The starting design is a nanobody modelled against Hfq, a bacterial RNA-binding protein. All structures and binding effects here come from prediction, and none from experiment.

Target sequence: MQDPFLNTLRREKVPVTVFLVNGIKLQGVITSFDNYCLLLKNSVTQLVFKHAISTVMPSRNIHTGDEHHRDERPAPRSESSAPKDKE

Starting nanobody, numbered sequentially along the chain: QVQLVESGGGLVQAGGSLRLSCAASGRTISSFDIGWFRQAPGKERESVAAIEAIGGTTHYADSVKGRFTISRDNSKNTVYLQMNSLKPEDTAVYYCAAVDPYYTYGSILLNYWGQGTQVTVSS

Modelled complex:
């Protein structure tokens, strides 16, 4: 069973913030995901393993009637700096 | 600094086998999560297989389960993808990627990608 939350984010190209358990925040669009990882694209493609993810937060509301499946691994996060745009 | 170099790609008949290697230099990768990814023309890059550093847990895409095996040889600083029962649909450029969860640069989680190796499966 695929995760309908992540699938909606990928299909609609919703910008997301991915909070990692080590306190890092990543921003981009999910271009691919699996049961164990996702690829997040902005100016580069970043590999993120799901066991390192605390939360995936969409930049806008999404609701399609899909059911929630799995929560991301919740964890506190700390922010030492804001994400940067780079080109 | 970590460099990843894939090798072992090539042309093979359907039903055949190939073993891809992802050799790392610069640092040992025993503490890294490692994945194999592929990208066919006109498609997004997709995950194929992964091996976690802690516990050595392996993961596979449904399309390759039972046919592909990921393994790690820390003594050679290398990760392998054994590909059996190859199909034309497996034709793609295959990339390895590594994430060291303890190594960051500023607030950015560093991950490393190889340059890719072409696998072509003819019918």
């Amino acid at each position: 069973m695929q995760d309908p939350f992540l699938n909606t984010l990928r299909r609609e190209k919703v910008p997301v913030t991915v909070f990692l358990v080590n306190g890092i925040k990543l921003q981009g669009v999910i271009t691919s995901f699996d049961n164990y990882c996702l690829l997040l694209k902005n100016s580069v493609t970043q590999l993120v393993f799901k066991h390192a993810i605390s939360t995936v937060m969409p930049s806008r509301n999404i609701h399609t009637g899909d059911e929630h499946h799995r929560d991301e691994r919740p964890a506190p996060r700390s922010e030492s700096s804001a994400p940067k745009d780079k080109e | 600094q970590v460099q990843l170099v894939e090798s072992g790609g090539g042309l093979v008949q359907a039903g055949g086998s190939l073993r891809l290697s992802c050799a790392a230099s610069g640092r040992t990768i025993s503490s890294f999560d490692i994945g194999w990814f592929r990208q066919a023309p006109g498609k997004e890059r997709e995950s194929v297989a992964a091996i976690e550093a802690i516990g050595g847990t392996t993961h596979y895409a449904d399309s390759v389960k039972g046919r592909f095996t990921i393994s790690r040889d820390n003594s050679k600083n290398t990760v392998y993808l054994q590909m059996n029962s190859l199909k034309p649909e497996d034709t793609a450029v295959y990339y390895c990627a590594a994430v060291d969860p303890y190594y960051t640069y500023g607030s950015i989680l560093l991950n490393y990608w190889g340059q890719g190796t072409q696998v072509t499966v003819s019918s």

The nanobody sits mainly on the target's strands. Its framework Phe37 packs against target Cys37, Leu39 and Leu47, while Trp113 covers target Leu39 and hydrogen-bonds to the Thr45 backbone. Binder Asp33, Ala50 and Val99 surround target Phe49, and CDR3 extends to target Leu20, Ile24 and Gln46.

## Round 1

For Ala97Leu + Pro101Ala + Thr104Lys, the predicted binding verdict is strongly unfavorable. In the parent's CDR3, Thr104 packs against target Ile24, while Ala97 and Pro101 graze target Leu47 and Asn22. The variant has no reliable pose, so its contacts are unknown. A charge beside isoleucine or a loop loosened by losing proline could contribute.

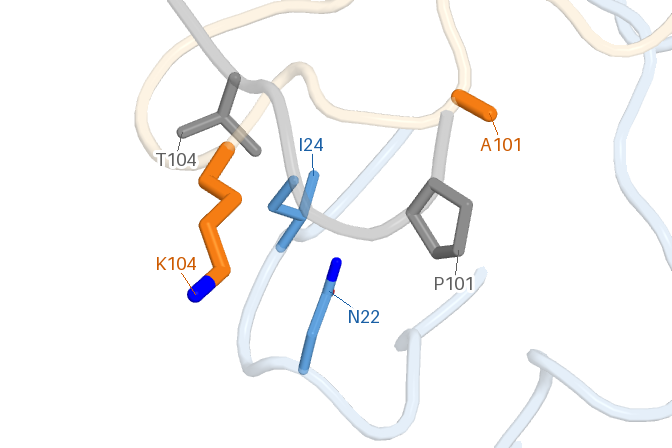
Thr104Lys and Pro101Ala near target Asn22 and Ile24, with old side chains gray, new ones orange and target residues blue. Throughout, dashed lines are the polar contacts of just the one model drawn; the description keeps to bonds found in a majority of the models.

## Round 2

With Asp33Met + Asn111Gln in place, predicted binding falls. Asp33 in CDR1 lies against target Phe49 and hydrogen-bonds to His51, and Asn111 in CDR3 rests on target Gln46 and Leu47. Methionine gives up the carboxylate and glutamine pushes the amide farther out, but the uncertain pose implicates neither individually.

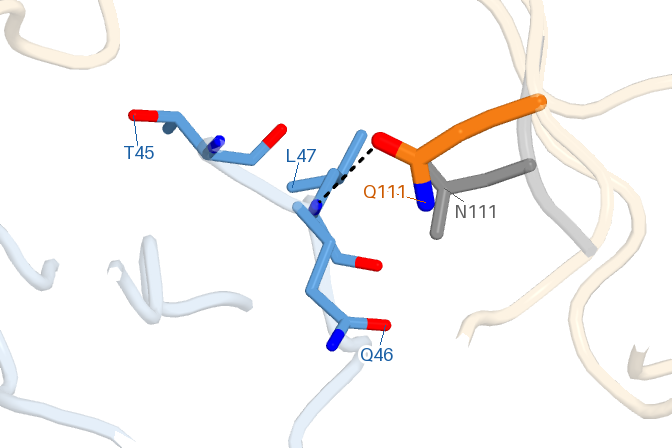
Asn111Gln beside target Thr45, Gln46 and Leu47.

## Round 3

The Ile108Val + Asn111Tyr variant is predicted to engage Hfq far less strongly than the parent sequence. Ile108 in CDR3 only brushes target Gln46, so shortening it removes little contact. Tyrosine may be too bulky for Asn111's place against the target strand, though no dependable complex confirms this.

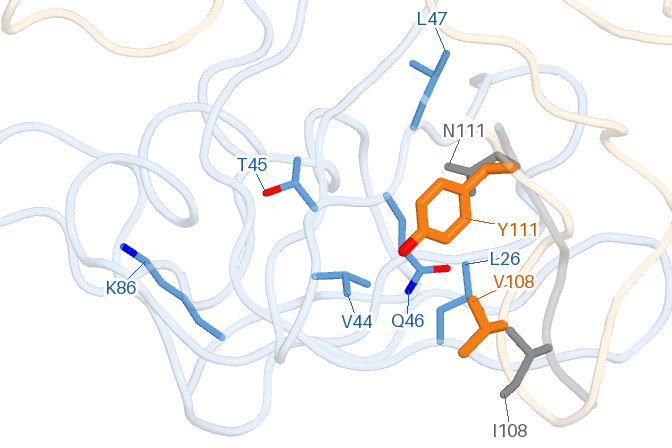
Asn111Tyr and Ile108Val near target Leu26, Thr45, Gln46 and Leu47.

## Round 4

Asp33Tyr + Gly35Val brings a loss in modelled binding. These CDR1 mutations remove the carboxylate that bonds to target His51 and add a branched side chain where glycine skims target Phe49. Crowding is plausible, but the variant's placement is unresolved.

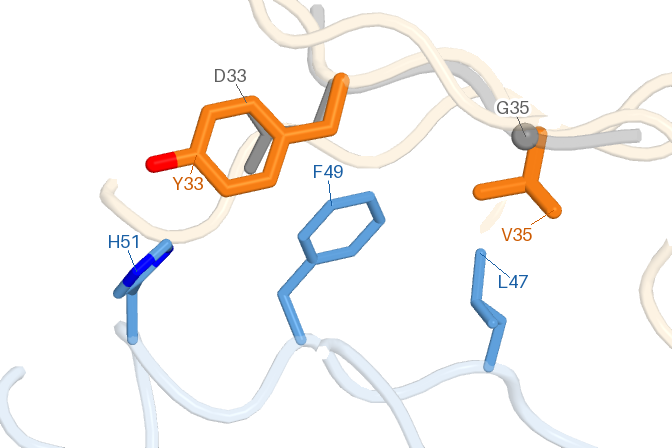
Asp33Tyr and Gly35Val near target Leu47, Phe49 and His51.

## Round 5

The Gly35Arg + His59Arg + Asn111Ser variant probably binds much worse, by prediction. His59 in CDR2 normally packs against target Tyr36. Two long cations now border the aromatic patch of target Tyr36 and Phe49, where burial could be costly. Without a trustworthy pose, the serine's effect cannot be separated from theirs.

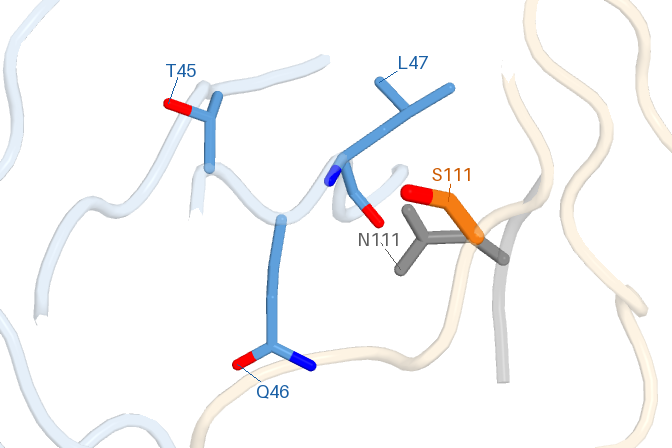
Asn111Ser laid onto the parent's pose beside target Thr45, Gln46 and Leu47.

## Round 6

For Asp33Lys + Gly35Asp + Ile108Val, the computed verdict is very unfavorable. Lysine reverses the charge facing target His51, and aspartate puts a charge by the nonpolar ring of target Phe49. Either seems more disruptive than trimming Ile108, although the model settles on no complex.

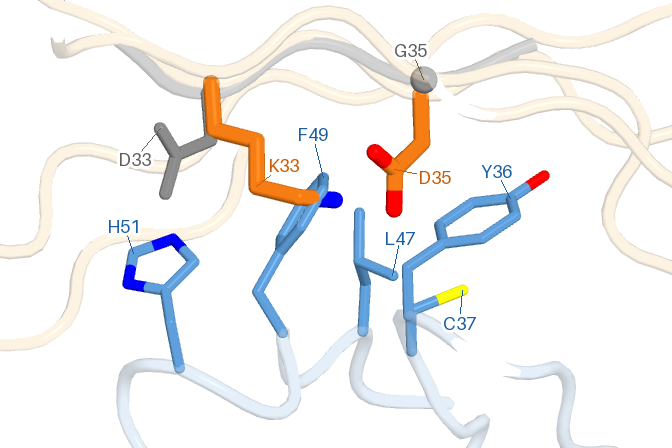
Asp33Lys and Gly35Asp laid onto the parent's pose near target Tyr36, Phe49 and His51.

## Round 7

With Ala97Leu + Val99Pro + Thr104Ser, expected binding drops and the pose is uncertain. Val99 in CDR3 packs against both target Leu47 and Phe49, and proline could distort the backbone holding it there. Leucine adds bulk near target Leu47, while serine removes a methyl group beside target Ile24.

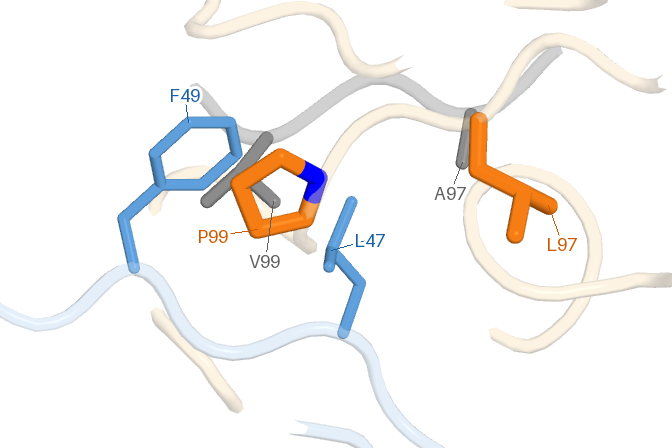
Val99Pro and Ala97Leu near target Leu47 and Phe49.

## Round 8

The Gly35Leu + Glu52Asp variant engages the target much more weakly than the parent sequence in the model. Glu52 in CDR2 lies against target His51, and aspartate keeps the charge with less reach. Leucine again fills the space glycine leaves beside target Phe49. No credible pose distinguishes these effects.

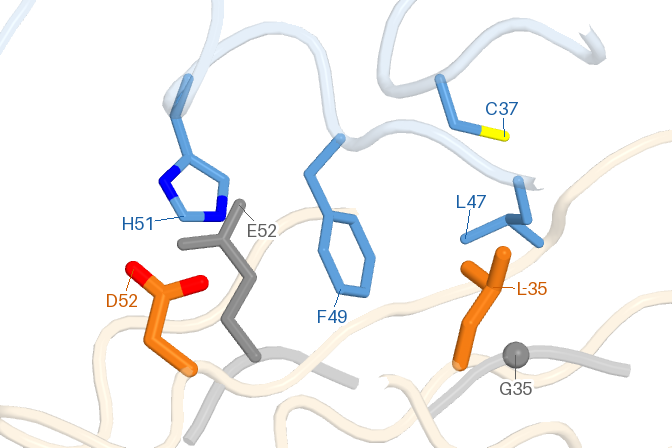
Glu52Asp and Gly35Leu near target Cys37, Leu47, Phe49 and His51.

## Round 9

Asp33Leu + His59Asn + Ser107Asp produces a large predicted loss. Leucine cannot hydrogen-bond to target His51, asparagine offers target Tyr36 no ring, and aspartate adds charge where CDR3 glances off target Ile24. These explanations are inferred, as the variant cannot be placed reliably.

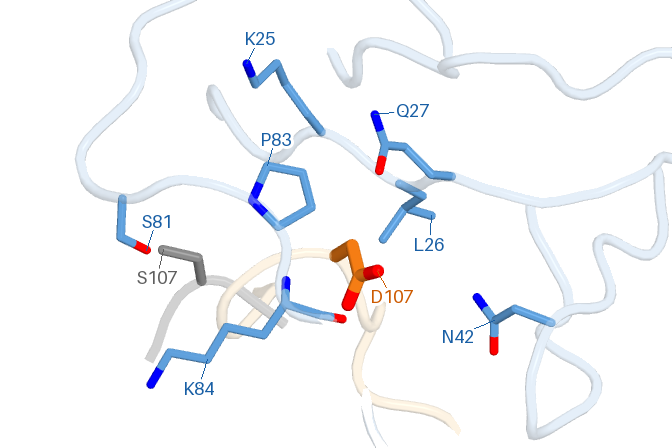
Ser107Asp laid onto the parent's pose near target Lys25, Leu26 and Gln27.

## Round 10

The Asp33Ile + Gly35Trp + Thr104Leu variant likely binds worse, according to the model. All three side chains become more hydrophobic, which might seem to suit target Phe49 and Ile24, yet no clear pose emerges. The missing bond to target His51 or tryptophan's size may outweigh any added packing.

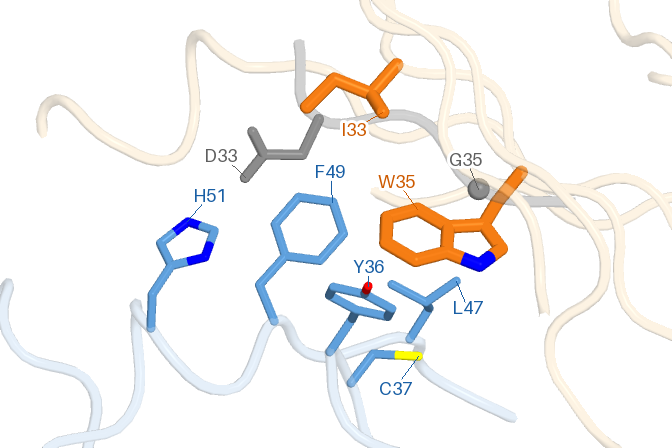
Gly35Trp and Asp33Ile near target Tyr36, Phe49 and His51.

## Round 11

Looking at Gly35Met + His59Leu, the modelled verdict is unfavorable. Leucine replaces the ring against target Tyr36, and the pose is indeterminate. Even flexible methionine may not fit beside target Phe49, although position 35 is never changed alone.

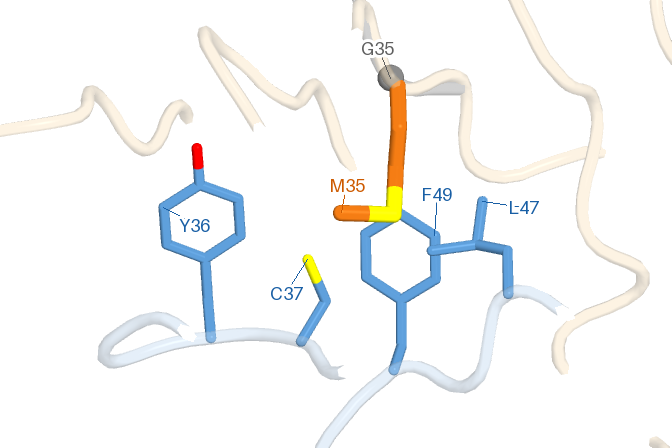
Gly35Met laid onto the parent's pose near target Tyr36, Cys37, Leu47 and Phe49.

## Round 12

With Asp33Leu + Val99Met, predicted binding falls sharply. Both original residues touch target Phe49. Methionine may overfill valine's niche between that ring and target Leu47, while leucine forfeits the bond to target His51. The new contacts cannot be established.

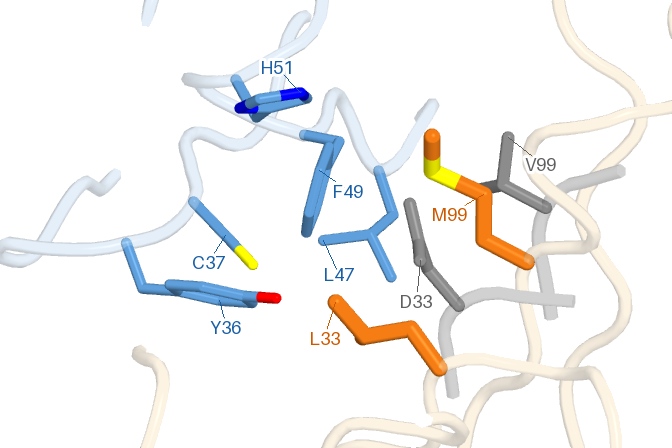
Val99Met and Asp33Leu near target Leu47, Phe49 and His51.

## Round 13

The Ser107Thr + Asn111Phe variant is computed to engage Hfq less strongly than the parent sequence. Threonine is a modest change at a marginal contact with target Ile24. Phenylalanine, like tyrosine earlier, may crowd target Gln46 and Leu47, but the pose remains doubtful.

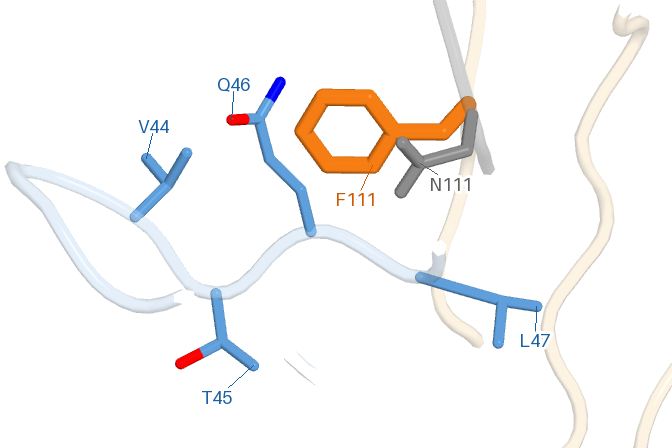
Asn111Phe beside target Val44, Thr45, Gln46 and Leu47.

## Round 14

Glu52Met + Gly106Ser yields a large gain in predicted binding and becomes the parent sequence. Where Glu52 lay against target His51, Met52 packs against target Phe49, adding a flexible nonpolar chain to the cluster around that ring. Position 106 in CDR3 has no persistent target contact before or after. Methionine is thus the likelier cause, though serine could influence the loop's shape.

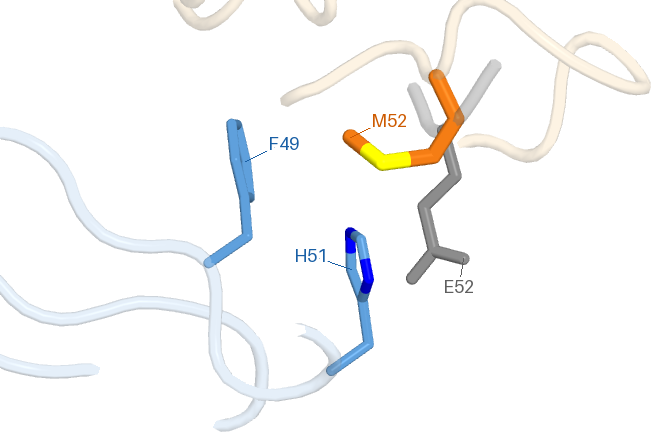
Glu52Met beside target Phe49 and His51.

## Round 15

The Ile34Val + Ala50Trp variant probably binds far worse than the new parent sequence, by prediction. Ile34 in CDR1 hardly meets target Phe49, but Ala50 in CDR2 packs against both that ring and target Tyr36. Tryptophan may not fit where a methyl group sits, and no convincing complex forms in the model.

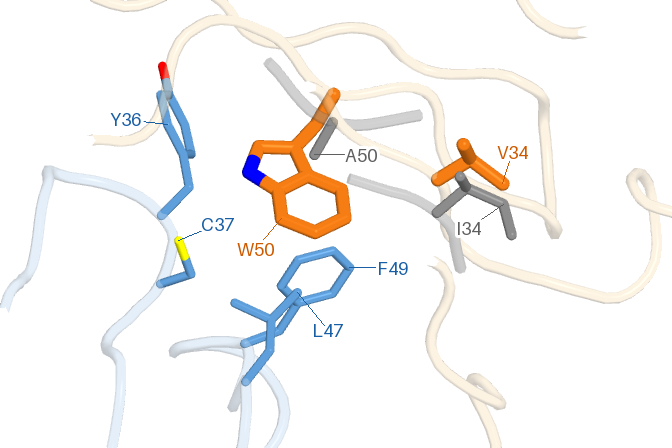
Ala50Trp and Ile34Val near target Tyr36, Cys37, Leu47 and Phe49.

## Round 16

For Met52Arg + Asn111Val, the predicted verdict is heavily unfavorable. Arginine replaces the nonpolar contact on target Phe49 with a charged group. In this parent, Asn111 also hydrogen-bonds to the backbone of target Leu47, which valine's side chain cannot do. Either loss could matter, and the pose is unresolved.

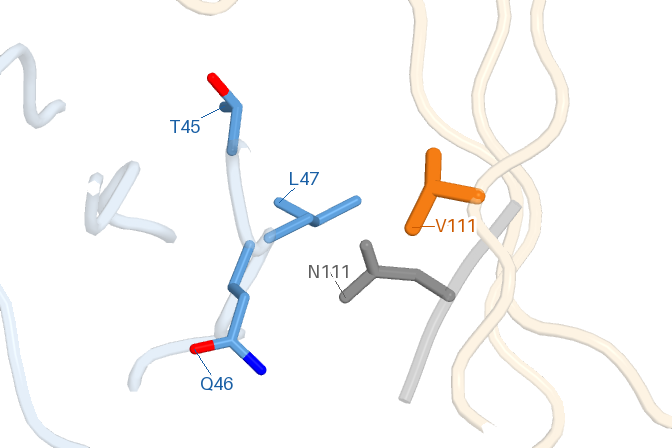
Asn111Val laid onto the parent's pose beside target Thr45, Gln46 and Leu47.

## Round 17

With Ile34Thr + Ser106Ala + Asn111Ser in place, predicted binding rises, and all three mutations are kept. Ser111 retains the hydrogen bond to the target Leu47 backbone while shedding asparagine's packing. Thr34 still only grazes target Phe49, and Ala106 has no lasting contact.

The gains appear elsewhere in CDR3. The Tyr102 backbone bonds to target Asn22, and Tyr103 packs against target Val48 and bonds to the Phe49 backbone. The loop may settle differently, but no single mutation can be credited. Asn111Ser also appears in round 5, which suggests that the arginines drive that loss or that serine's effect depends on its background.

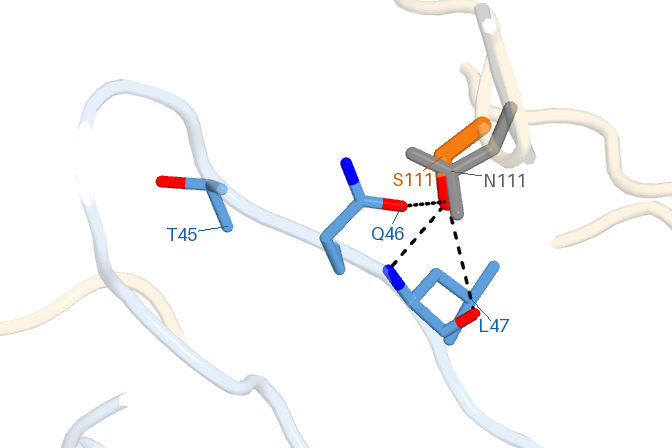
Asn111Ser beside target Thr45, Gln46 and Leu47.

## The final design

The round 17 variant is the best overall, with a confidently modelled interface and far better predicted binding than the start. It carries Ile34Thr + Glu52Met + Gly106Ala + Asn111Ser.

Final sequence: QVQLVESGGGLVQAGGSLRLSCAASGRTISSFDTGWFRQAPGKERESVAAIMAIGGTTHYADSVKGRFTISRDNSKNTVYLQMNSLKPEDTAVYYCAAVDPYYTYASILLSYWGQGTQVTVSS

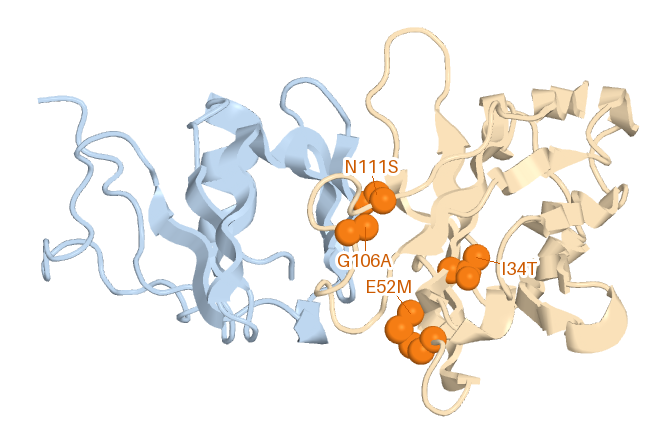
The final complex, with Hfq pale blue, the nanobody pale orange and side chains that differ from the start as orange spheres.

## What this target wants

The predictions favor close nonpolar packing around target Phe49, supplied by a small Ala50, a compact Val99 and a flexible Met52. Binder Asp33 adds a hydrogen bond to target His51, while Ser47 and His59 meet target Tyr36. Framework Phe37 and Trp113, never mutated here, provide aromatic cover for the patch around target Leu39.

The models also favor hydrogen bonds to the target's backbone, from binder Trp113 to Thr45, from a small polar residue at 111 to Leu47, and from Tyr103 to Phe49. That tyrosine also packs against target Leu20, Val48 and Ala52, while binder Leu110 covers target Leu26 and Gln46.

Every variant that replaces binder Asp33, Gly35, His59 or Val99 fares worse in prediction, as do those with tryptophan at 50, aspartate or arginine at 52, or a larger or nonpolar residue at 111. These changes are best avoided, with the caution that each is tested only alongside other mutations.